Nanobody design against an HPt domain-containing protein

The target was an HPt domain-containing protein from Pseudoduganella rivuli, possibly a single domain of it.

Target sequence: MRWNSVAACRMAWCFSPNLSISMKCAAMCAPAAPRPCASACATPPRFPSMAYRHIDPSKLLATVGGDVAGYRQLAGIYLATTPAIHEQLQQALAGGDCQRTARACHTLKTSVLLVGASEFGDMLQALERFAQHDEQAVLPLARAEVARLFSLVEEEVRQSLSD

Starting nanobody, numbered sequentially along the chain: QVQLQESGGGLVQAGGSLRLSCAVSGIDFEFARLYWYRQAPGKQRELVAIIPGSWLRLYADSAKGRFTISRDNTKNTVYLQMDNLKPEDTAVYYCNAKRGRGSYWGQGTQVTVSS

Co-folded model of the target and the binder:
């Protein structure tokens, strides 16, 4: 069964300002006011796009050919392995260590892109470039934003395992 | 020949706002990394804000929430909007552009915040 064609209806946008977006019908709630979700909820996809702002679970699911068990295994590996790499990156950023920063960014970027976290992946690529150009004064400034994006991606990967 | 010209500095009361501009010529501005630095009397020059491309902006802790860096590629100009200014923000502000291995500095613009 194709992930993006399970239902005849398009993914409908649903969210509200109170953000009571459920992952099963997360597309039912839109900014400021819920949009009508009747057609979207008739055949919701496993991973509604509105439920995920920082990852794209459908990308990883497509990579494993729609195999939900394969998805869950790879997402679990992501959650198990990336915290150590993130800690290594934070230490390198704090010390302005360009070589260690470039290596950690490169390694973490691979995992981040696998789960479709393109914003975080782009930041890691930019940091890798700063490190390669020996711009060590820039590196400590990135610590808070890296931590924020890492936490948001981690939260959404965990959330995708509840769906 | 690369030239950077800052403008928009001046005297302002605490709590006020200023918008600094830096017009850049002589390099391919679209591909330049753009920085704002400042140097208070007797202090080392410190990095304030960076806009390395069109999507990422980074700020020193002293600037977060008050300062906004932006760029306009059609005018070859980088900006620093400074809100809720404090006397501690008094400094000469410098624009810096880096392209390839080149690093180019403006002459600076004085910002003075009175209490």
């Amino acid at each position: 069964m194709r992930w993006n064609s399970v239902a005849a209806c398009r993914m409908a946008w649903c969210f509200s300002p109170n953000l009571s977006i459920s992952m099963k019908c997360a597309a039912m709630c839109a900014p400021a006011a819920p949009r009508p979700c009747a057609s979207a909820c008739a055949t919701p996809p496993r991973f509604p796009s509105m439920a995920y702002r920082h990852i794209d679970p459908s990308k990883l699911l497509a990579t494993v050919g729609g195999d939900v068990a394969g998805y869950r295994q790879l997402a679990g590996i992501y959650l198990a392995t990336t915290p150590a790499i993130h800690e290594q990156l934070q230490q390198a950023l704090a010390g302005g260590d360009c070589q260690r920063t470039a290596r950690a960014c490169h390694t973490l970027k691979t995992s981040v892109l696998l789960v479709g976290a393109s914003e975080f992946g782009d930041m890691l690529q930019a940091l890798e470039r700063f490190a390669q150009h020996d711009e060590q004064a820039v590196l400590p400034l990135a610590r808070a934003e890296v931590a924020r994006l890492f936490s948001l991606v981690e939260e959404e990967v965990r959330q995708s395992l509840s769906d | 020949q690369v030239q950077l010209q800052e403008s928009g500095g001046g005297l302002v009361q605490a709590g006020g706002s200023l918008r600094l501009s830096c017009a850049v010529s002589g390099i391919d501005f679209e591909f330049a990394r753009l920085y704002w630095y400042r140097q208070a009397p007797g202090k080392q020059r410190e990095l304030v804000a960076i806009i390395p491309g069109s999507w990422l902006r980074l700020y020193a802790d002293s600037a977060k929430g008050r300062f906004t860096i932006s760029r306009d590629n059609t005018k070859n100009t980088v900006y620093l909007q400074m809100d809720n200014l404090k006397p501690e923000d008094t400094a000469v502000y410098y624009c810096n552009a880096k392209r390839g291995r080149g690093s180019y500095w403006g002459q600076g613009t004085q910002v003075t915040v009175s209490s």

All structures and outcomes described here are a structural model's predictions and have not been verified by experiment.

The first trial changed the binder's Arg33 to Asn and Tyr59 to Ile. Arg33, in CDR1, had rested on target Phe130 and formed a salt bridge with target Glu135, while Tyr59, in CDR2, only grazed target Leu141. The variant ranked worse than the starting design, which stayed the running best. The model could not place it reliably. Asn is shorter than Arg and uncharged, but either mutation could have been responsible.

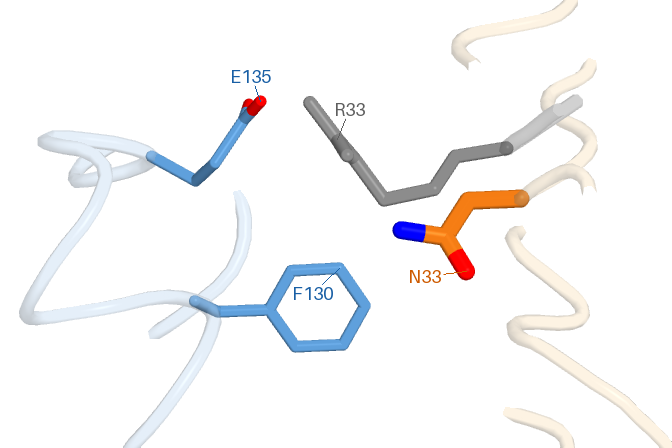
Arg33 to Asn beside target Phe130 and Glu135, with the old side chain in gray, the new one in orange and target residues in blue. In every panel, a dashed line is a polar contact in that particular model; a bond that most other predictions lack is treated as absent in the text.

The second trial combined Tyr35 to Phe, Ile50 to Phe and Tyr59 to Ile. Tyr35, in CDR1, had hydrogen-bonded to target Glu135, Ile50, in CDR2, had lain against target Val138 and Leu141, and Tyr59 had skimmed Leu141. This design also ranked worse and was dropped. No dependable pose emerged. Phe lacks the hydroxyl that bonded to Glu135, and a ring at position 50 may have crowded the interface.

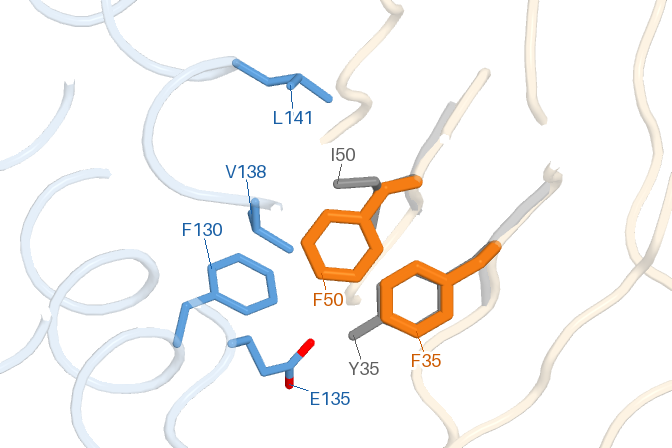
Ile50 to Phe and Tyr35 to Phe, overlaid on the earlier pose, with target Phe130, Glu135, Val138 and Leu141.

Two CDR2 mutations followed, Pro52 to Asn and Leu58 to Pro. The old residues had touched target Phe130 and Ala142, respectively. By the model, the variant was less likely to bind than the starting design. Its placement was uncertain. Proline restricts the backbone and cannot donate a backbone hydrogen bond, so removing one and adding another may have reshaped CDR2.

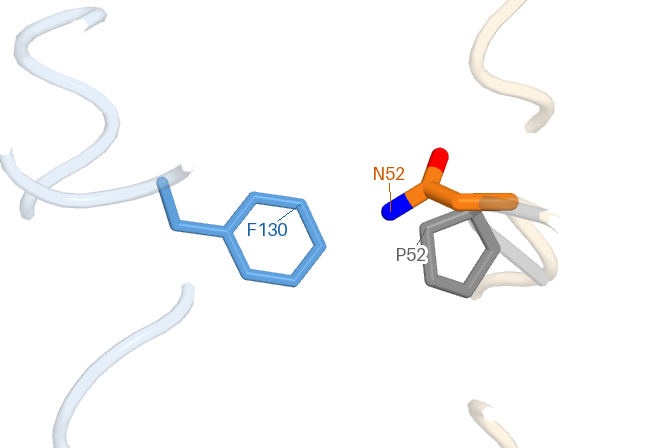
Pro52 to Asn, overlaid on the earlier pose, next to target Phe130.

The fourth trial paired Pro52 to His with Arg101 to Phe. Pro52 had sat against target Phe130, and Arg101, in CDR3, had made no lasting contact. The design ranked far better and became the running best. His52 kept the Phe130 contact and Phe101 reached target His133. The binder's Tyr35 now also packed against target Glu135, its framework Leu47 against Ala137, and its Leu56 against Phe130. Two new rings meeting target rings probably gave a broader, snugger interface, though their separate contributions were unknown.

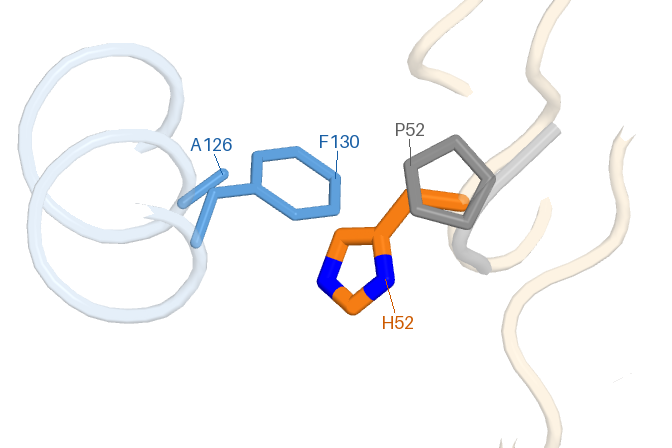
Pro52 to His, with target Ala126 and Phe130.

On this new background, the fifth trial made Tyr35 to Ser, Leu56 to Ile and Leu58 to Arg. Tyr35 had held target Glu135, Leu56 had covered target Met123 and Phe130, and Leu58 had covered Leu141 and Ala142. The result ranked far worse and was set aside. The nanobody adopted a different pose, with Ile56 on target Leu141 and neither Ser35 nor Arg58 in stable contact. Ser was probably too short to reach Glu135, and charged Arg a poor match for a nonpolar patch.

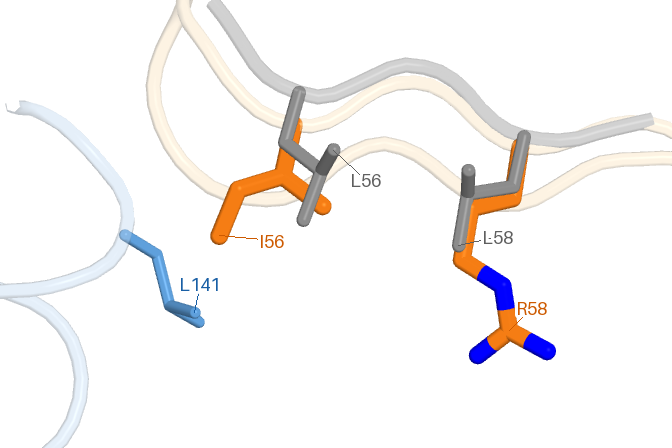
Leu56 to Ile and Leu58 to Arg near target Leu141, with the earlier binder superposed on the variant's pose.

Tyr35 to Glu and Tyr59 to Ile made up the sixth trial. Tyr35 had both bonded to and leaned on target Glu135, whereas Tyr59 lay at the fringe of target Leu141. The model judged this variant far less likely to bind than the running best, and it could not settle on a pose. Glu35 would have faced another negative charge in Glu135, making repulsion a plausible cause.

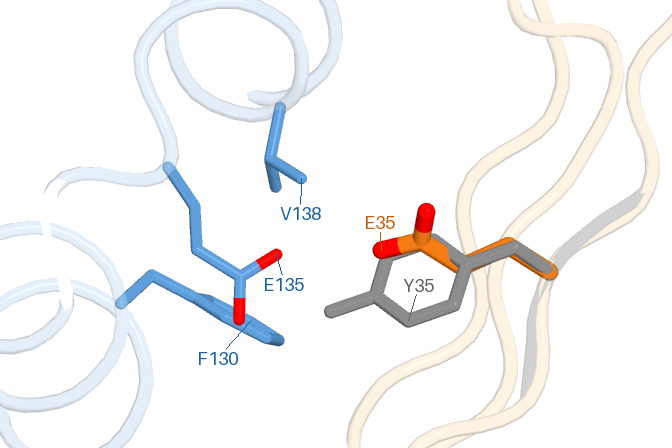
Tyr35 to Glu, overlaid on the earlier pose, with target Phe130, Glu135 and Val138.

The seventh trial brought together Tyr35 to Arg, Leu58 to Pro and Tyr59 to Glu. These replaced a hydrogen bond to target Glu135, packing against target Leu141 and Ala142, and a marginal touch on Leu141. It ranked far worse, leaving the running best unchanged. The pose shifted, and none of the new residues held onto the target. Arg could in principle have paired with Glu135, but it may have fitted badly, or Pro58 may have distorted the neighboring strand.

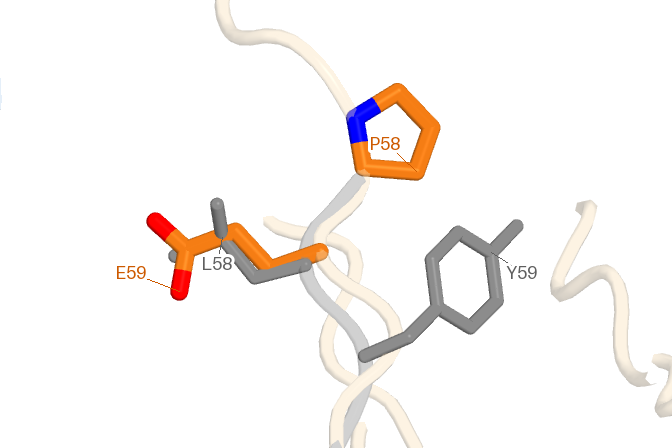
Leu58 to Pro and Tyr59 to Glu, with the earlier binder superposed on the variant's pose and no target residue near enough to draw.

In the eighth trial, Arg33 to Asn accompanied Tyr35 to Thr. Both old residues had engaged target Glu135, and Arg33 had also touched target Phe130. The pair ranked far worse than the running best. No trustworthy complex was predicted. Shortening both side chains at once probably left the Glu135 carboxylate without a partner in CDR1.

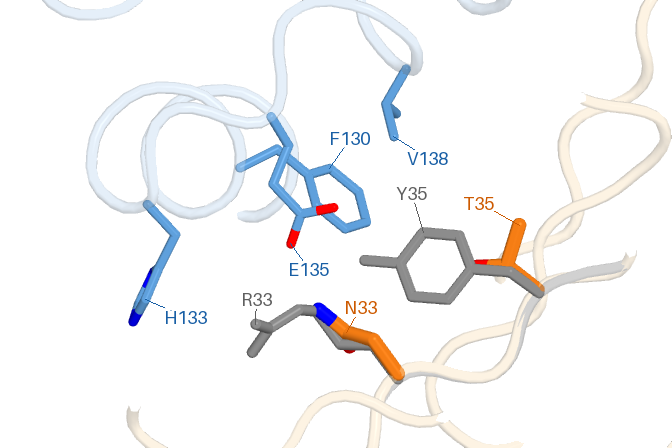
Arg33 to Asn and Tyr35 to Thr, overlaid on the earlier pose, with target Phe130, His133, Glu135 and Val138.

Next came Ile50 to Pro and Tyr59 to Phe. In the running best, Ile50 nestled against target Phe130 and Val138, and Tyr59 brushed target Leu141. Binding was far less likely by the model, and the variant was discarded. Its pose was unresolved. Tyr59 lost only a hydroxyl, so the likelier cause was proline disrupting the strand at position 50 and filling less of the nonpolar contact.

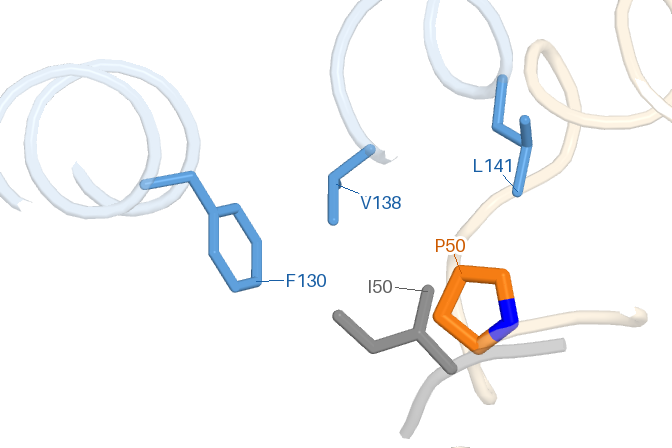
Ile50 to Pro, overlaid on the earlier pose, with target Phe130, Val138 and Leu141.

The tenth trial changed Arg33 to Phe and Tyr35 to Asn, replacing the two CDR1 partners of target Glu135 and the Arg33 contact with target Phe130. This combination ranked far worse as well. The model found no convincing placement. The Phe side chain cannot hydrogen-bond to a carboxylate, and Asn was probably too short to stand in for Tyr.

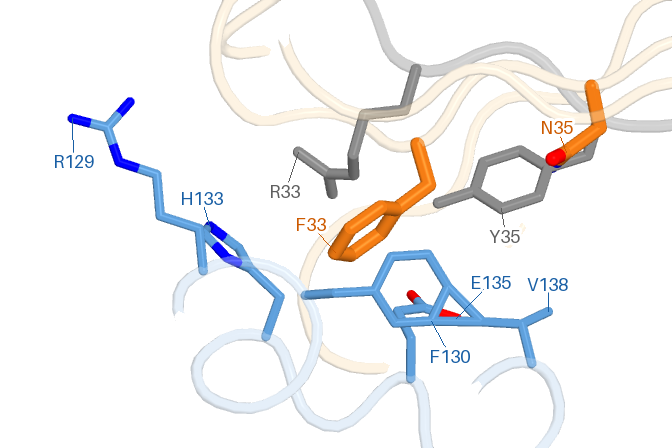
Arg33 to Phe and Tyr35 to Asn, with target Arg129, Phe130, His133, Glu135 and Val138.

The eleventh trial made Arg33 to Lys and Gly100 to Gln. Arg33 had spanned target Phe130 and Glu135, and Gly100, in CDR3, had just reached target His133. The variant ranked about level with the running best and was not carried forward. Lys33, also long and positive, preserved both contacts, including the salt bridge, while Gln100 made no persistent contact. The binder's Asp61 gained a salt bridge to target Arg143, but Tyr35 stopped packing on Glu135 and Phe101 left His133. These gains and losses may have canceled out.

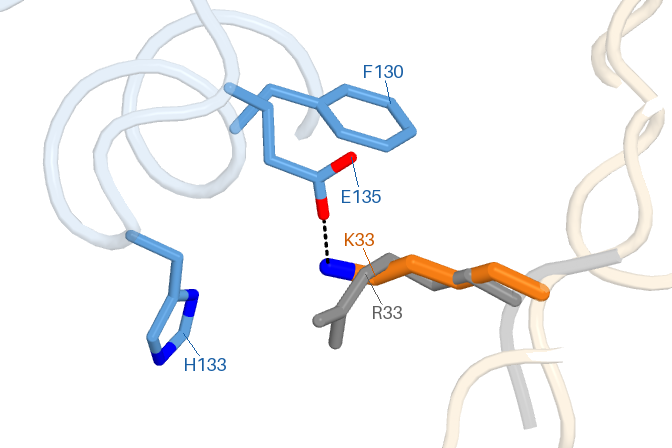
Arg33 to Lys, with target Phe130, His133 and Glu135.

The twelfth trial introduced Phe31 to Lys, Ile50 to Leu and Ser54 to Asn. Of the old residues, only Ile50 had consistently touched the target, at Phe130 and Val138. The design ranked better, and all three mutations passed into the new running best. Leu50 met the same two residues, while Lys31 and Asn54 stayed clear of the target. Leu may have fitted the nonpolar surface more comfortably, but the contacts did not explain the gain.

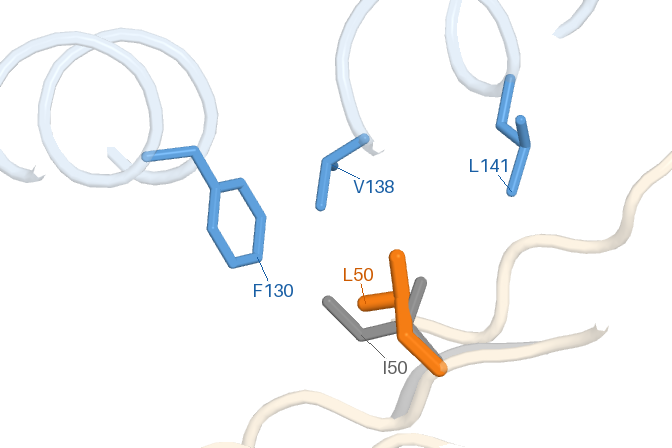
Ile50 to Leu, with target Phe130, Val138 and Leu141.

Arg33 to His and Tyr35 to Gln formed the thirteenth trial. Arg33 had supplied packing on target Phe130 and a salt bridge to target Glu135, and Tyr35 a hydrogen bond and packing to Glu135. By the model, binding was about as likely as before, so the running best stood. His33 touched both target residues, and His33 and Gln35 each hydrogen-bonded to Glu135. The binder's Lys98, in CDR3, went from a salt bridge with Glu135 to simple packing. Hydrogen-bond donors with enough reach could apparently substitute for charge pairing here.

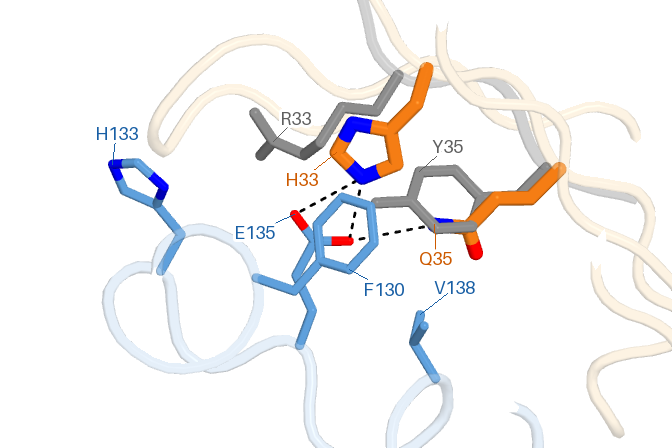
Arg33 to His and Tyr35 to Gln, with target Phe130, His133, Glu135 and Val138.

The fourteenth trial combined Tyr35 to Asp with Leu50 to Phe. Tyr35 had bonded to target Glu135, and Leu50 had pressed against target Phe130 and Val138. The variant ranked far worse and was not kept. Phe50 retained both contacts, but Asp35 had no stable partner, the binder's Lys98 lost its salt bridge to Glu135, and Phe101 lost target His133. A short acid near Glu135 probably upset that polar cluster, although the bulk of Phe50 could have contributed.

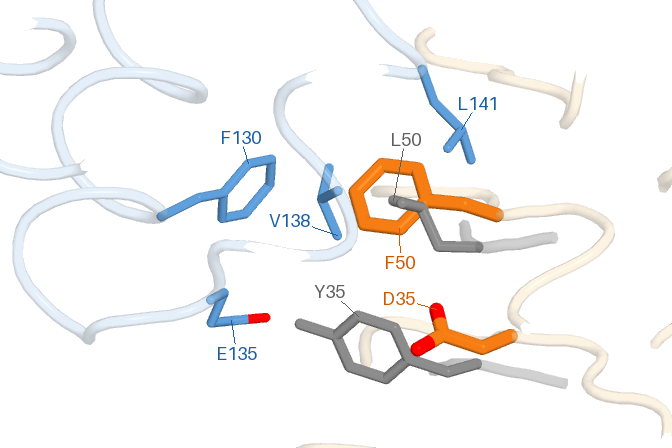
Leu50 to Phe and Tyr35 to Asp, with target Phe130, Glu135, Val138 and Leu141.

The fifteenth trial made Leu50 to Lys, Leu56 to Glu and Tyr59 to Gly. The two leucines had covered target Met123, Phe130 and Val138 between them, and Tyr59 had lightly touched Leu141. The model rated it far less likely to bind than the running best. It gave no reliable pose. Burying charges against this nonpolar surface would be costly, and Gly59 may also have loosened the strand.

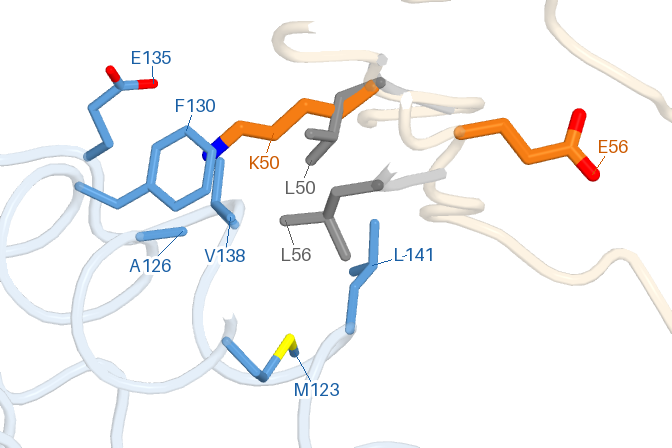
Leu56 to Glu and Leu50 to Lys, overlaid on the earlier pose, with target Met123, Ala126, Phe130, Glu135, Val138 and Leu141.

The sixteenth trial changed Arg33 to Thr and Gly102 to Ala. Arg33 had contacted target Phe130 and paired with Glu135, while Gly102, in CDR3, had no regular partner. This design ranked better and became the running best. Thr33 stayed on Phe130 without the salt bridge, and Ala102 did not engage the target. The binder's Tyr35 and Lys98 still held Glu135, which probably made Arg33 dispensable. Ala may have steadied CDR3, but the contacts left the improvement unexplained.

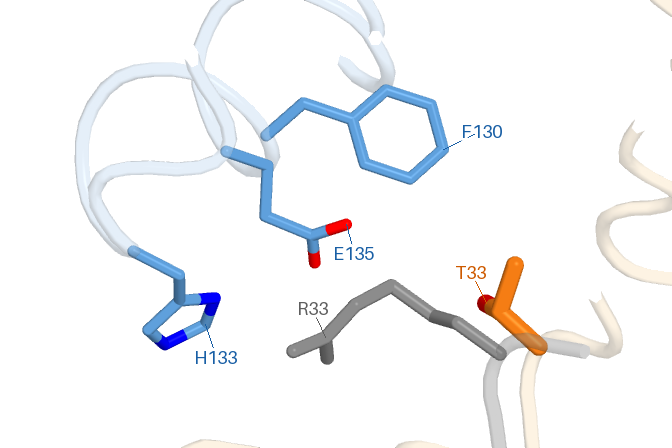
Arg33 to Thr, with target Phe130, His133 and Glu135.

That design was the best overall, ranking far better than the start, and its interface was predicted with confidence. It carried Lys31, Thr33, Leu50, His52, Asn54, Phe101 and Ala102.

Final sequence: QVQLQESGGGLVQAGGSLRLSCAVSGIDFEKATLYWYRQAPGKQRELVALIHGNWLRLYADSAKGRFTISRDNTKNTVYLQMDNLKPEDTAVYYCNAKRGFASYWGQGTQVTVSS

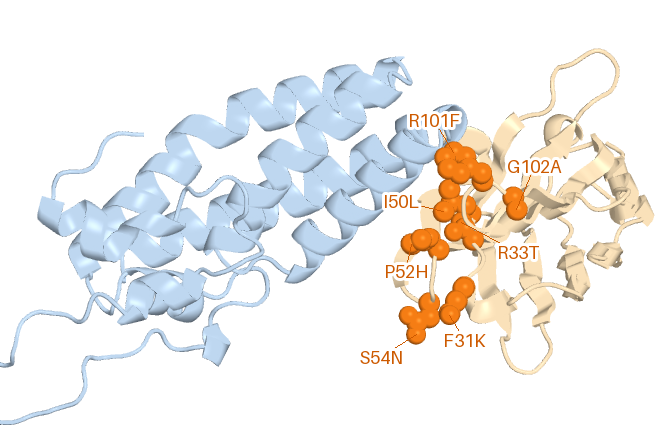
The whole final complex, with the target in pale blue, the binder in pale orange and the side chains that differ from the start as orange spheres.

The predictions favored a binder that covered the target's largely nonpolar helical surface with hydrophobic side chains. The binder's Trp55 lay on target Asp122, Met123 and Ala126, Leu56 on Met123, Leu47 on Ala137, Val138 and Leu141, Leu50 on Val138, and Leu58 on Leu141 and Ala142. Rings at binder positions 52 and 101, facing target Phe130 and His133, arrived together in the largest gain.

The polar anchor was the target's loop residue Glu135, held by the binder's Lys98 and a hydrogen-bond donor with sufficient reach at position 35, either Tyr or, alongside His33, Gln. Position 33 touched Phe130 as Arg, Lys, His or Thr and needed no charge. The predictions disfavored acidic or short side chains at binder position 35, charges at 50, 56 and 58, proline at 50 or 58, and possibly Phe at 50, although each was tried only alongside other mutations.